# Redesigning a nanobody against a helix-turn-helix regulator

The target is a helix-turn-helix transcriptional regulator from Enterobacterales, possibly a single domain of it.

Target sequence: MDKKYKIIRAREVMNLIGFRARSSFDYFYKDPENHFPAPVNITKSRYGWVSSEVDAWLAERLEARGRNNPGKDA

Starting nanobody, numbered sequentially rather than by an antibody scheme: QVQLVESGGGLVQAGDSLTLSCAASGRTSIIRALGWFRQHPGKEREFVASIIVFSGNTYYADSVKGRFTISRDDVKNMVYLQMNSLKPEDTAVYYCAALGRAYGGDYPDLEFYWGQGTQVTVSS

Predicted complex (target, then binder):
Amino acid sequence: MDKKYKIIRAREVMNLIGFRARSSFDYFYKDPENHFPAPVNITKSRYGWVSSEVDAWLAERLEARGRNNPGKDA
Amino acid sequence: QVQLVESGGGLVQAGDSLTLSCAASGRTSIIRALGWFRQHPGKEREFVASIIVFSGNTYYADSVKGRFTISRDDVKNMVYLQMNSLKPEDTAVYYCAALGRAYGGDYPDLEFYWGQGTQVTVSS
């Protein structure tokens, strides 16, 4: 199998998408309205996120915001 | 915050190639994704292409796949759109965009930034 992806942990995900507090991030990813990727278990007590799924979520966020809510303009 | 400035637009003929450039400045370390959108006359802006900073992965609208390539120069804080096999229907104002990390609030704190736009006109 030559498919390459990583499991990244909550702290790294938080840094990528802009959360400081773990409780805020936990609330965010568990809310189905945010459509954030579900975590995957590494062990029964340890989990993380598939990096390509977080990647795809970021790409979708860029696309959606550019279409509907452009944020800061130039 | 972040400023984005596009360049490289112009008038070309169908079948030609053109490279757009986007210079990012300011707090560029907060940028997580960069992309290009375009706006045809009288229509809403539409997604063209994106590149994710941490992975380098690229995404394309179906209408441009195989013809357009997005790339990024980390050192220069530049993002490029190579446009090949241009068609009259590619005529639009092209906008550079960025999704940047910000902290706080109940939202995921991702701020969106636009450039001023550069006109691409493809004559038949």

Every structure and every effect on binding described here is a computed prediction, not a measurement.

## 1. A97G and L110I

Both changes lie in the binder's CDR3. Ala97 grazes the target's Leu62, while Leu110 rests on Ile17 and Trp57 and hydrogen-bonds through its backbone to Arg65. Against the incumbent (the best design so far, here the starting one), this pair likely loses on binding and is dropped. No reliable complex emerges, so contacts cannot explain the loss.

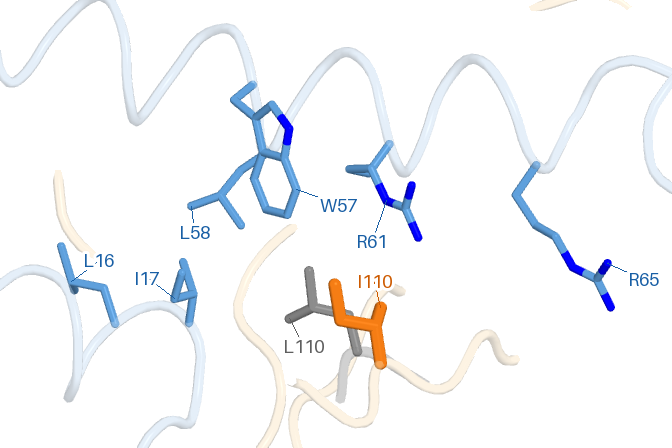
L110I near the target's Ile17, Trp57 and Arg65, with the old side chain gray, the new one orange and target residues blue. In every panel, a dashed line is a polar contact in that particular model; the discussion ignores those that don't recur across predictions.

## 2. D109G

The binder's Asp109, in CDR3, only brushes the target's Ile17 and Gly18. There is reason to expect that D109G makes binding stronger, and it becomes the incumbent. Gly109 forms backbone-to-backbone hydrogen bonds with both residues. Glycine's flexibility and lack of a side chain probably let the two main chains meet.

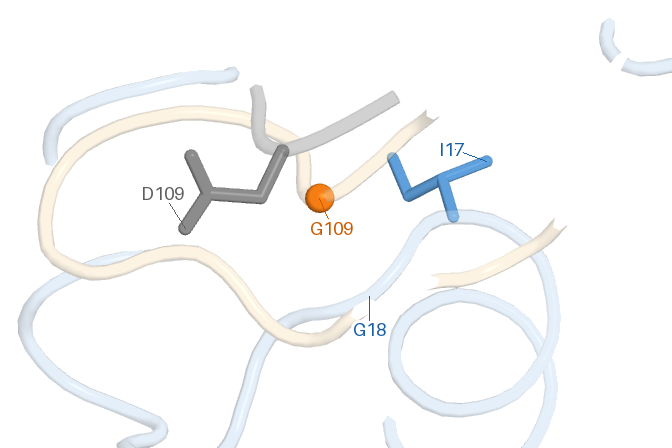
D109G beside the target's Ile17 and Gly18.

## 3. L34V and F54L

The binder's Leu34, in CDR1, skims the target's Leu62, and Phe54, in CDR2, lies against Leu16 and Asp55. The variant's predicted grip is tighter than before, so both changes are kept. Val34 still skims Leu62, and Leu54 hardly reaches Leu16. The contacts do not explain the gain, though the ring at 54 appears dispensable.

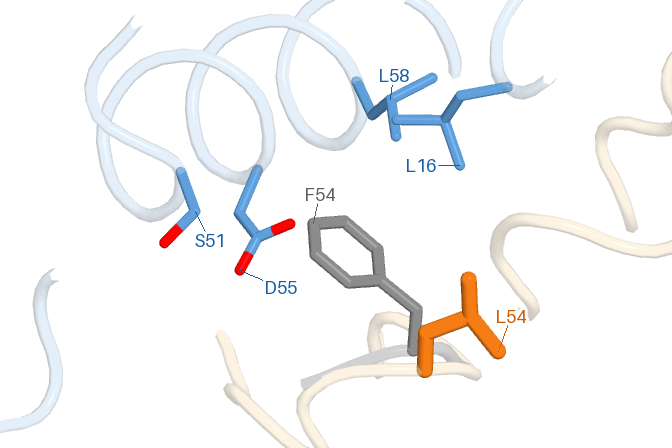
F54L near the target's Leu16 and Asp55.

## 4. G35A and L99I

Gly35, in the binder's CDR1, has slight contact with the target's Leu62, while Leu99, in CDR3, presses against Arg61 and Leu62. Should the binder carry both changes, its affinity is predicted to fall sharply, so the incumbent stays. Ala35 now meets Leu62, but Ile99 loses Arg61, and the binder's Phe112 leaves the target's Gly66. An added methyl or a shifted branch may upset the fit around Leu62.

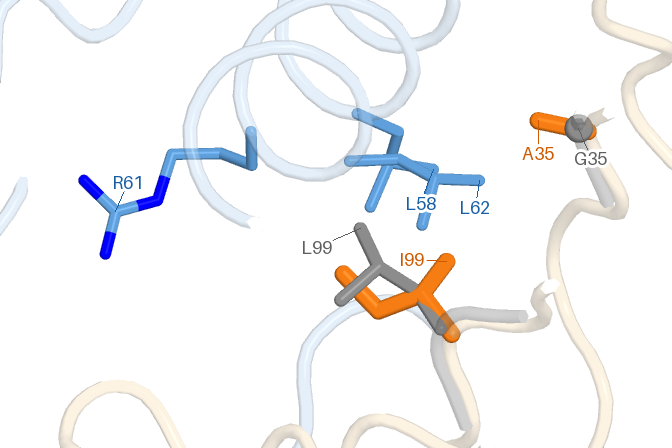
L99I and G35A by the target's Leu58, Arg61 and Leu62.

## 5. Y59Q and G109F

The binder's Tyr59, in CDR2, covers the target's Ala56 and Ala59 and hydrogen-bonds to the Ala56 backbone. Gly109 bonds to the backbone of the target's Ile17. Against the incumbent, the pair likely loses by a wide margin and is discarded. The binder cannot be placed with confidence. Either removing the ring at 59 or crowding position 109 could be responsible.

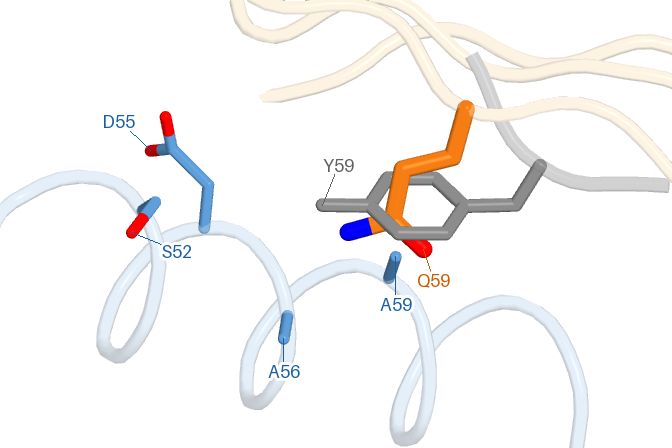
Y59Q near the target's Ala56 and Ala59.

## 6. R101H and Y107M

In the binder's CDR3, Arg101 hydrogen-bonds to the backbone of the target's Asn15 and touches Gly18, while Tyr107 grazes Phe19. There is reason to expect much weaker binding, and neither change is kept. His101 retains Gly18 but loses the hydrogen bond, and Met107 remains marginal. The binder's Tyr103 also leaves the target's Gly18 and Phe19, suggesting that this stretch of CDR3 loosens.

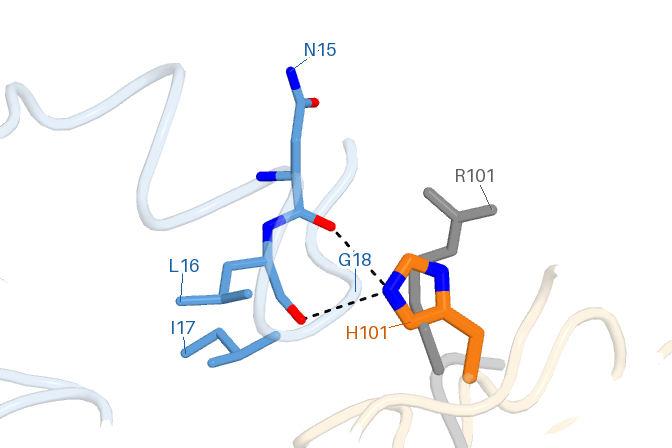
R101H alongside the target's Asn15 and Gly18.

## 7. G35M and F112Y

The binder's Gly35 is just within reach of the target's Leu62, and Phe112, in CDR3, spans Leu62, Arg65 and Gly66. This variant's modelled grip is far looser than before, so it is set aside. It yields no dependable structure. Both replacements for Gly35 accompany large losses, hinting at limited room, but neither is tested alone.

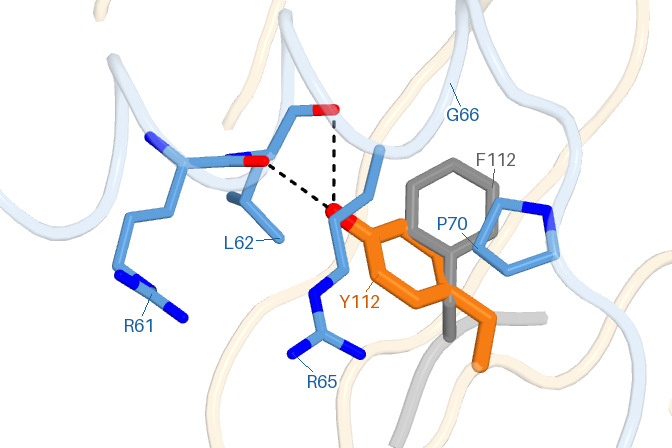
F112Y near the target's Leu62, Arg65 and Gly66.

## 8. L110Y

The binder's Leu110 nestles against the target's Ile17 and Trp57. Should the binder carry L110Y, its affinity is expected to fall, so leucine stays. Tyr110 keeps Trp57 but trades Ile17 for Leu58 and Arg61, and the binder's Arg32 loses its hydrogen bond to the target's Leu16 backbone. With isoleucine also featuring in a loss, the site may favor leucine's particular shape.

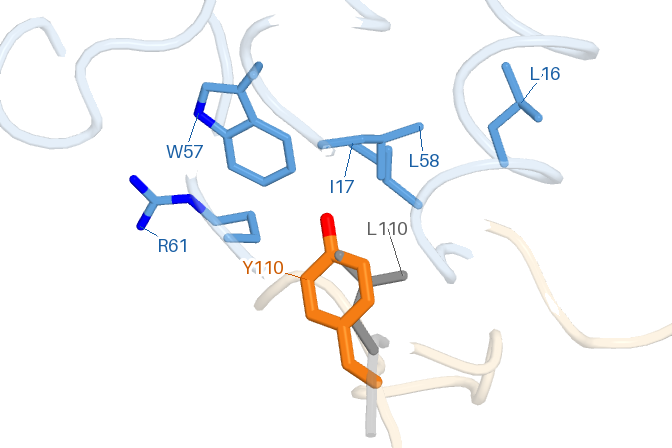
L110Y among the target's Ile17, Trp57, Leu58 and Arg61.

## 9. G104Y and P108M

In the binder's CDR3, Gly104 makes no lasting contact, while Pro108 sits against the target's Phe19 and Phe28. Against the incumbent, the pair likely loses heavily and is rejected. Tyr104 finds no steady partner, yet Met108 keeps both phenylalanines and adds Trp57, so these contacts do not explain the loss. Proline's rigidity may matter for holding the loop in shape.

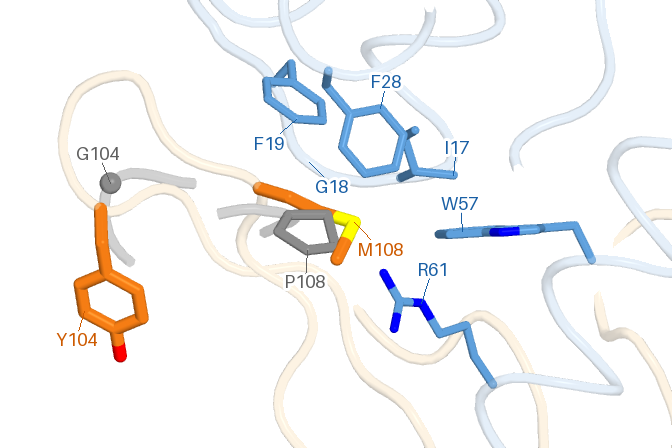
P108M and G104Y, with the target's Phe19, Phe28 and Trp57.

## 10. Y59M and Y103R

The binder's Tyr59 lies over the target's Ala56 and Ala59. Tyr103, in CDR3, hydrogen-bonds to the target's Asn15 and lines Gly18, Phe19 and Arg20. There is reason to expect far weaker binding, so the incumbent stands. Met59 keeps both alanines but loses the hydrogen bond to Ala56. Arg103 holds no steady contact, perhaps because it is repelled by the target's Arg20. Either could contribute.

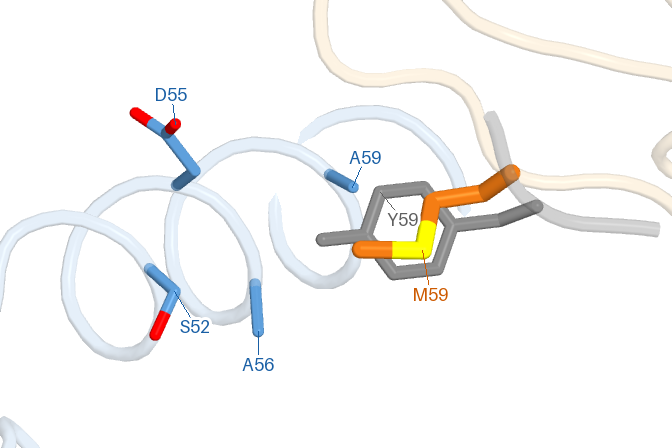
Y59M over the target's Ala56 and Ala59.

## 11. Y59I

Here the binder's Tyr59, with its packing and hydrogen bond on the target's helix, changes alone. The variant's computed grip is looser than before, and tyrosine is retained. Ile59 only brushes the target's Ala59. Tyrosine probably suits this spot because it offers both a flat face for small alanines and a hydroxyl for the backbone, a combination that isoleucine, methionine and glutamine all lack.

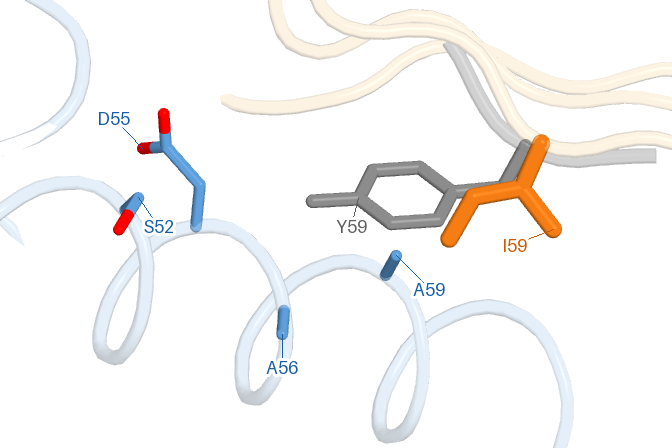
Y59I near the target's Ala56 and Ala59.

## 12. S55R and G109D

The binder's Ser55, in CDR2, hydrogen-bonds to the target's Asp55, and Gly109 pairs with the backbone of the target's Ile17. Should the binder carry both changes, its predicted affinity holds about steady, and the incumbent remains. Arg55 forms a salt bridge with Asp55 and touches the target's Ser51, while Asp109 loses the backbone bond. Since glycine earlier outperformed aspartate, Arg55 may be offsetting a loss.

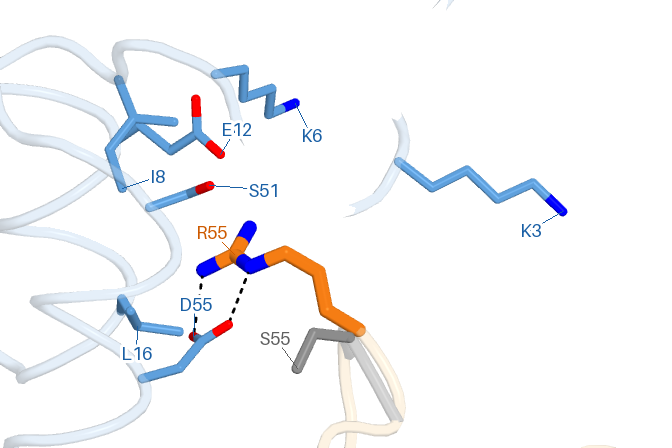
S55R near the target's Ser51 and Asp55.

## 13. R32N and R101K

The binder's Arg32, in CDR1, leans on the target's Leu16 and hydrogen-bonds to the backbones of Asn15 and Leu16. Arg101 also bonds to the Asn15 backbone. Against the incumbent, the pair likely loses substantially and is dropped. Lys101 preserves its predecessor's contacts, whereas Asn32 keeps only the Leu16 hydrogen bond. This points tentatively to position 32, where arginine's length and multiple donors suit the exposed carbonyls at a helix end.

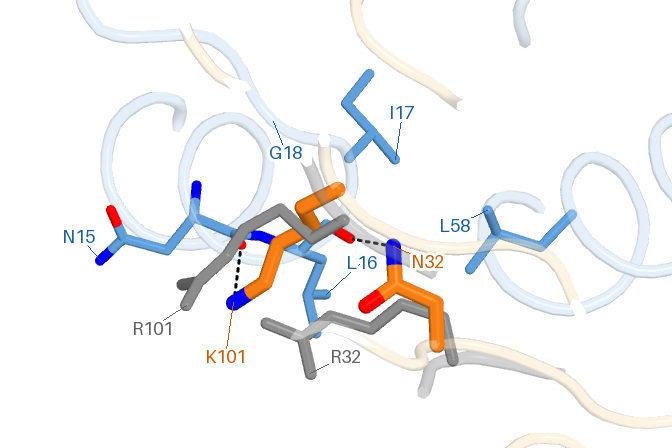
R101K and R32N around the target's Asn15, Leu16 and Gly18.

## 14. S50N and A97S

The binder's Ser50, in CDR2, skims the target's Ala59 and Leu62, and Ala97 also skims Leu62. There is reason to expect much weaker binding, so neither change survives. No trustworthy arrangement is found. Extra polarity beside a hydrophobic leucine could be costly, but that is conjecture.

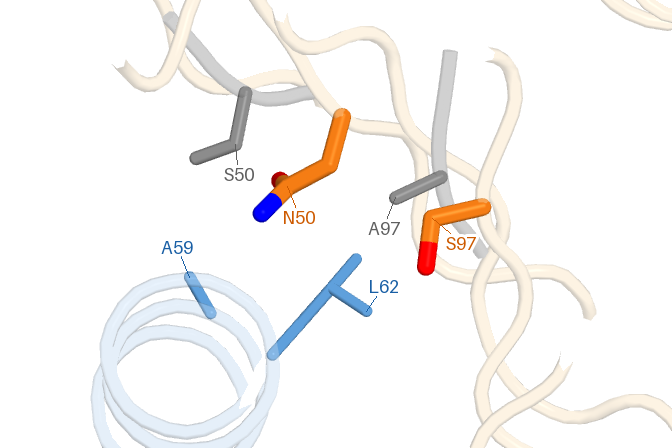
S50N and A97S near the target's Ala59 and Leu62.

## 15. A97W and Y103K

The binder's Ala97 lightly touches the target's Leu62, while Tyr103 engages Asn15 and the loop from Gly18 to Arg20. The predicted grip is far looser than before, and the incumbent is unchanged. The complex is too uncertain to read. Tryptophan may overfill position 97, or lysine may be unwelcome beside the target's Arg20.

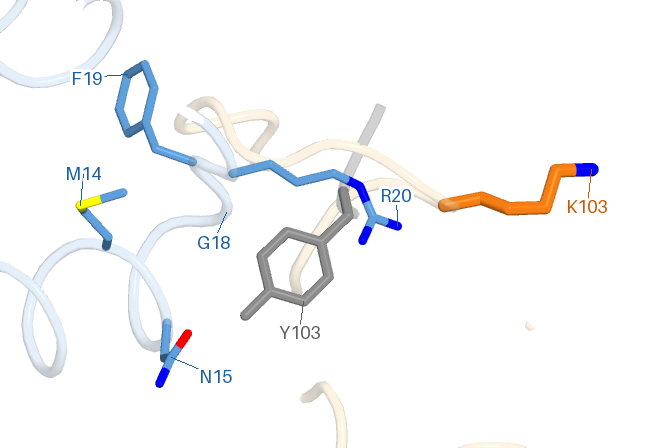
Y103K laid onto the earlier design's pose, near the target's Asn15, Gly18, Phe19 and Arg20.

## 16. A33V and Y107D

The binder's Ala33, in CDR1, grazes the target's Leu62, and Tyr107 grazes Phe19. Should the binder carry both changes, its affinity is expected to rise, making this the new incumbent. Val33 packs against Leu58 and Leu62, while Asp107 only brushes Phe19, Phe28 and Arg61. The binder's Leu110 regains its backbone bond to the target's Arg65. Better hydrophobic filling is plausible, as is negative charge near arginine, but the two are not separated.

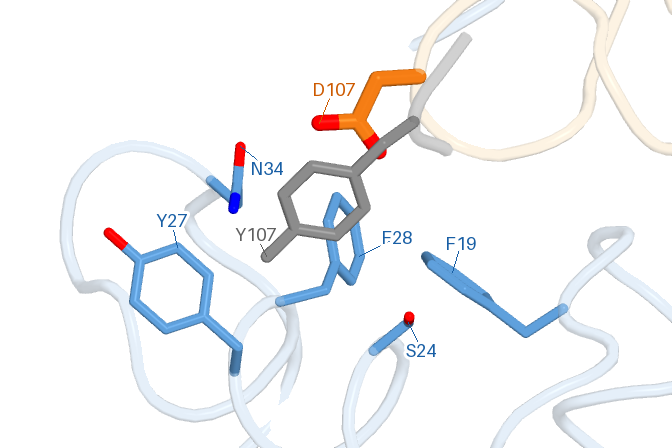
Y107D near the target's Phe19 and Phe28.

## 17. A97F and G109K

The binder's Ala97 sits at the edge of the target's Leu62, and Gly109 bonds to the Ile17 backbone. Against the incumbent, the pair likely loses by a great deal and is discarded. No credible placement results. Every variant altering Ala97 has ended this way, though always with a second change present.

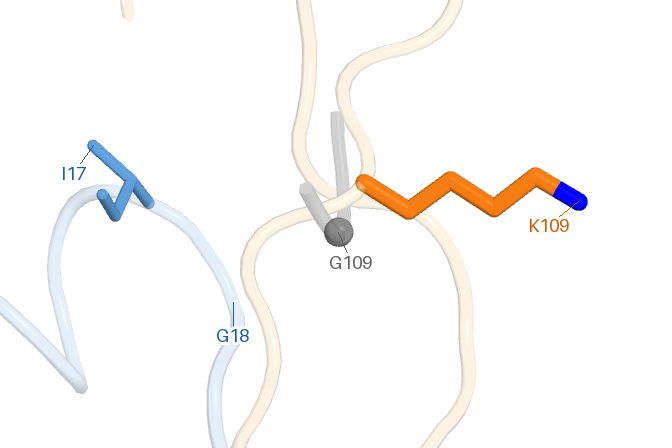
G109K laid onto the earlier design's pose, beside the target's Ile17 and Gly18.

## 18. F112V

The binder's Phe112 stretches across the target's Leu62, Arg65 and Gly66. There is reason to expect binding that is neither stronger nor weaker, so the incumbent stays. Val112 keeps Leu62 and Arg65, suggesting that a small hydrophobic group suffices. Elsewhere, the binder's Leu99 gains the target's Leu58, while Tyr103 loses Asn15, Gly18 and Phe19.

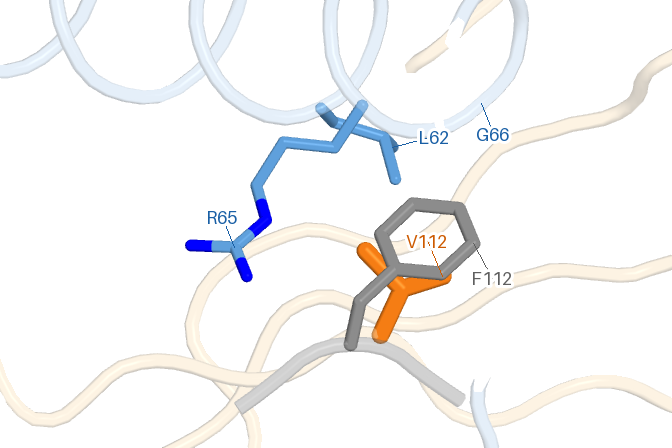
F112V by the target's Leu62, Arg65 and Gly66.

## 19. G104W and F112V

The binder's Gly104 has no steady partner, and Phe112 again starts on the target's Leu62, Arg65 and Gly66. This variant's modelled grip is tighter than before, and both changes are adopted. Trp104 lies against the target's Asn15, Gly18 and Arg20, with a backbone hydrogen bond to Arg20. The binder's Gly105 gains a backbone bond to Gly18, although Arg101 and Tyr103 lose their bonds to Asn15.

Because F112V alone ties, G104W probably supplies the gain, its broad ring covering the target's loop. Tyrosine made no steady contact here, though it came with P108M.

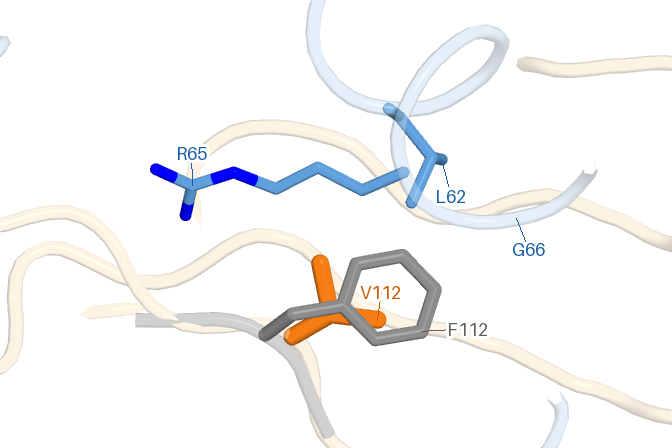
F112V, from the variant with G104W, by the target's Leu62, Arg65 and Gly66.

## The final design

Variant 19 is the overall best, carrying A33V, L34V, F54L, G104W, Y107D, D109G and F112V. It is predicted to bind far better than the starting design, with a confidently modelled interface.

Final sequence: QVQLVESGGGLVQAGDSLTLSCAASGRTSIIRVVGWFRQHPGKEREFVASIIVLSGNTYYADSVKGRFTISRDDVKNMVYLQMNSLKPEDTAVYYCAALGRAYWGDDPGLEVYWGQGTQVTVSS

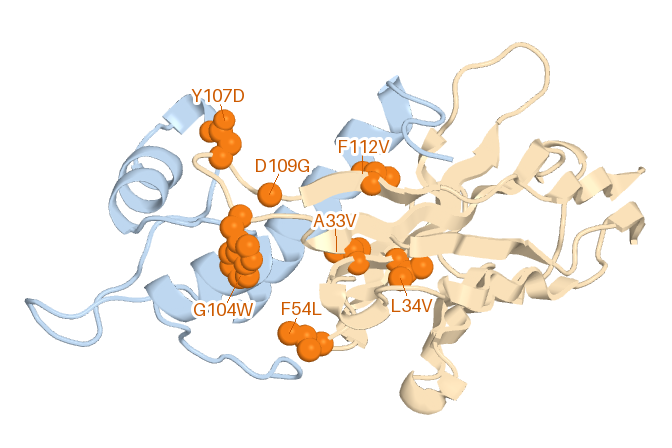
The final complex, with the target pale blue, the binder pale orange and side chains that differ from the start as orange spheres.

## What this target wants from a binder

The predictions favor close hydrophobic packing around the target's Leu58 and Leu62, supplied by the binder's Val33, Leu99, Val112 and framework Phe37. Nearby, they favor Tyr59 over the target's Ala56 and Ala59, with hydrogen-bond donors at binder positions 55 and 57 facing the target's Asp55.

Along the target's stretch from Asn15 to Arg20, backbone hydrogen bonding dominates. The best design uses Arg32 at the helix end, Gly105 and Gly109 for main-chain pairing, Trp104 as a broad cover, and Asp106 for a salt bridge to the target's Arg20. The binder's Pro108 and Leu110 meet a hydrophobic patch that includes the target's Ile17, Phe19, Phe28 and Trp57.

Single changes argue most directly against isoleucine at binder position 59, tyrosine at 110 and aspartate at 109. Paired changes argue more tentatively against enlarging Gly35, replacing Ala97 or Pro108, shortening Arg32, adding bulk at 109 or placing positive charge at 103.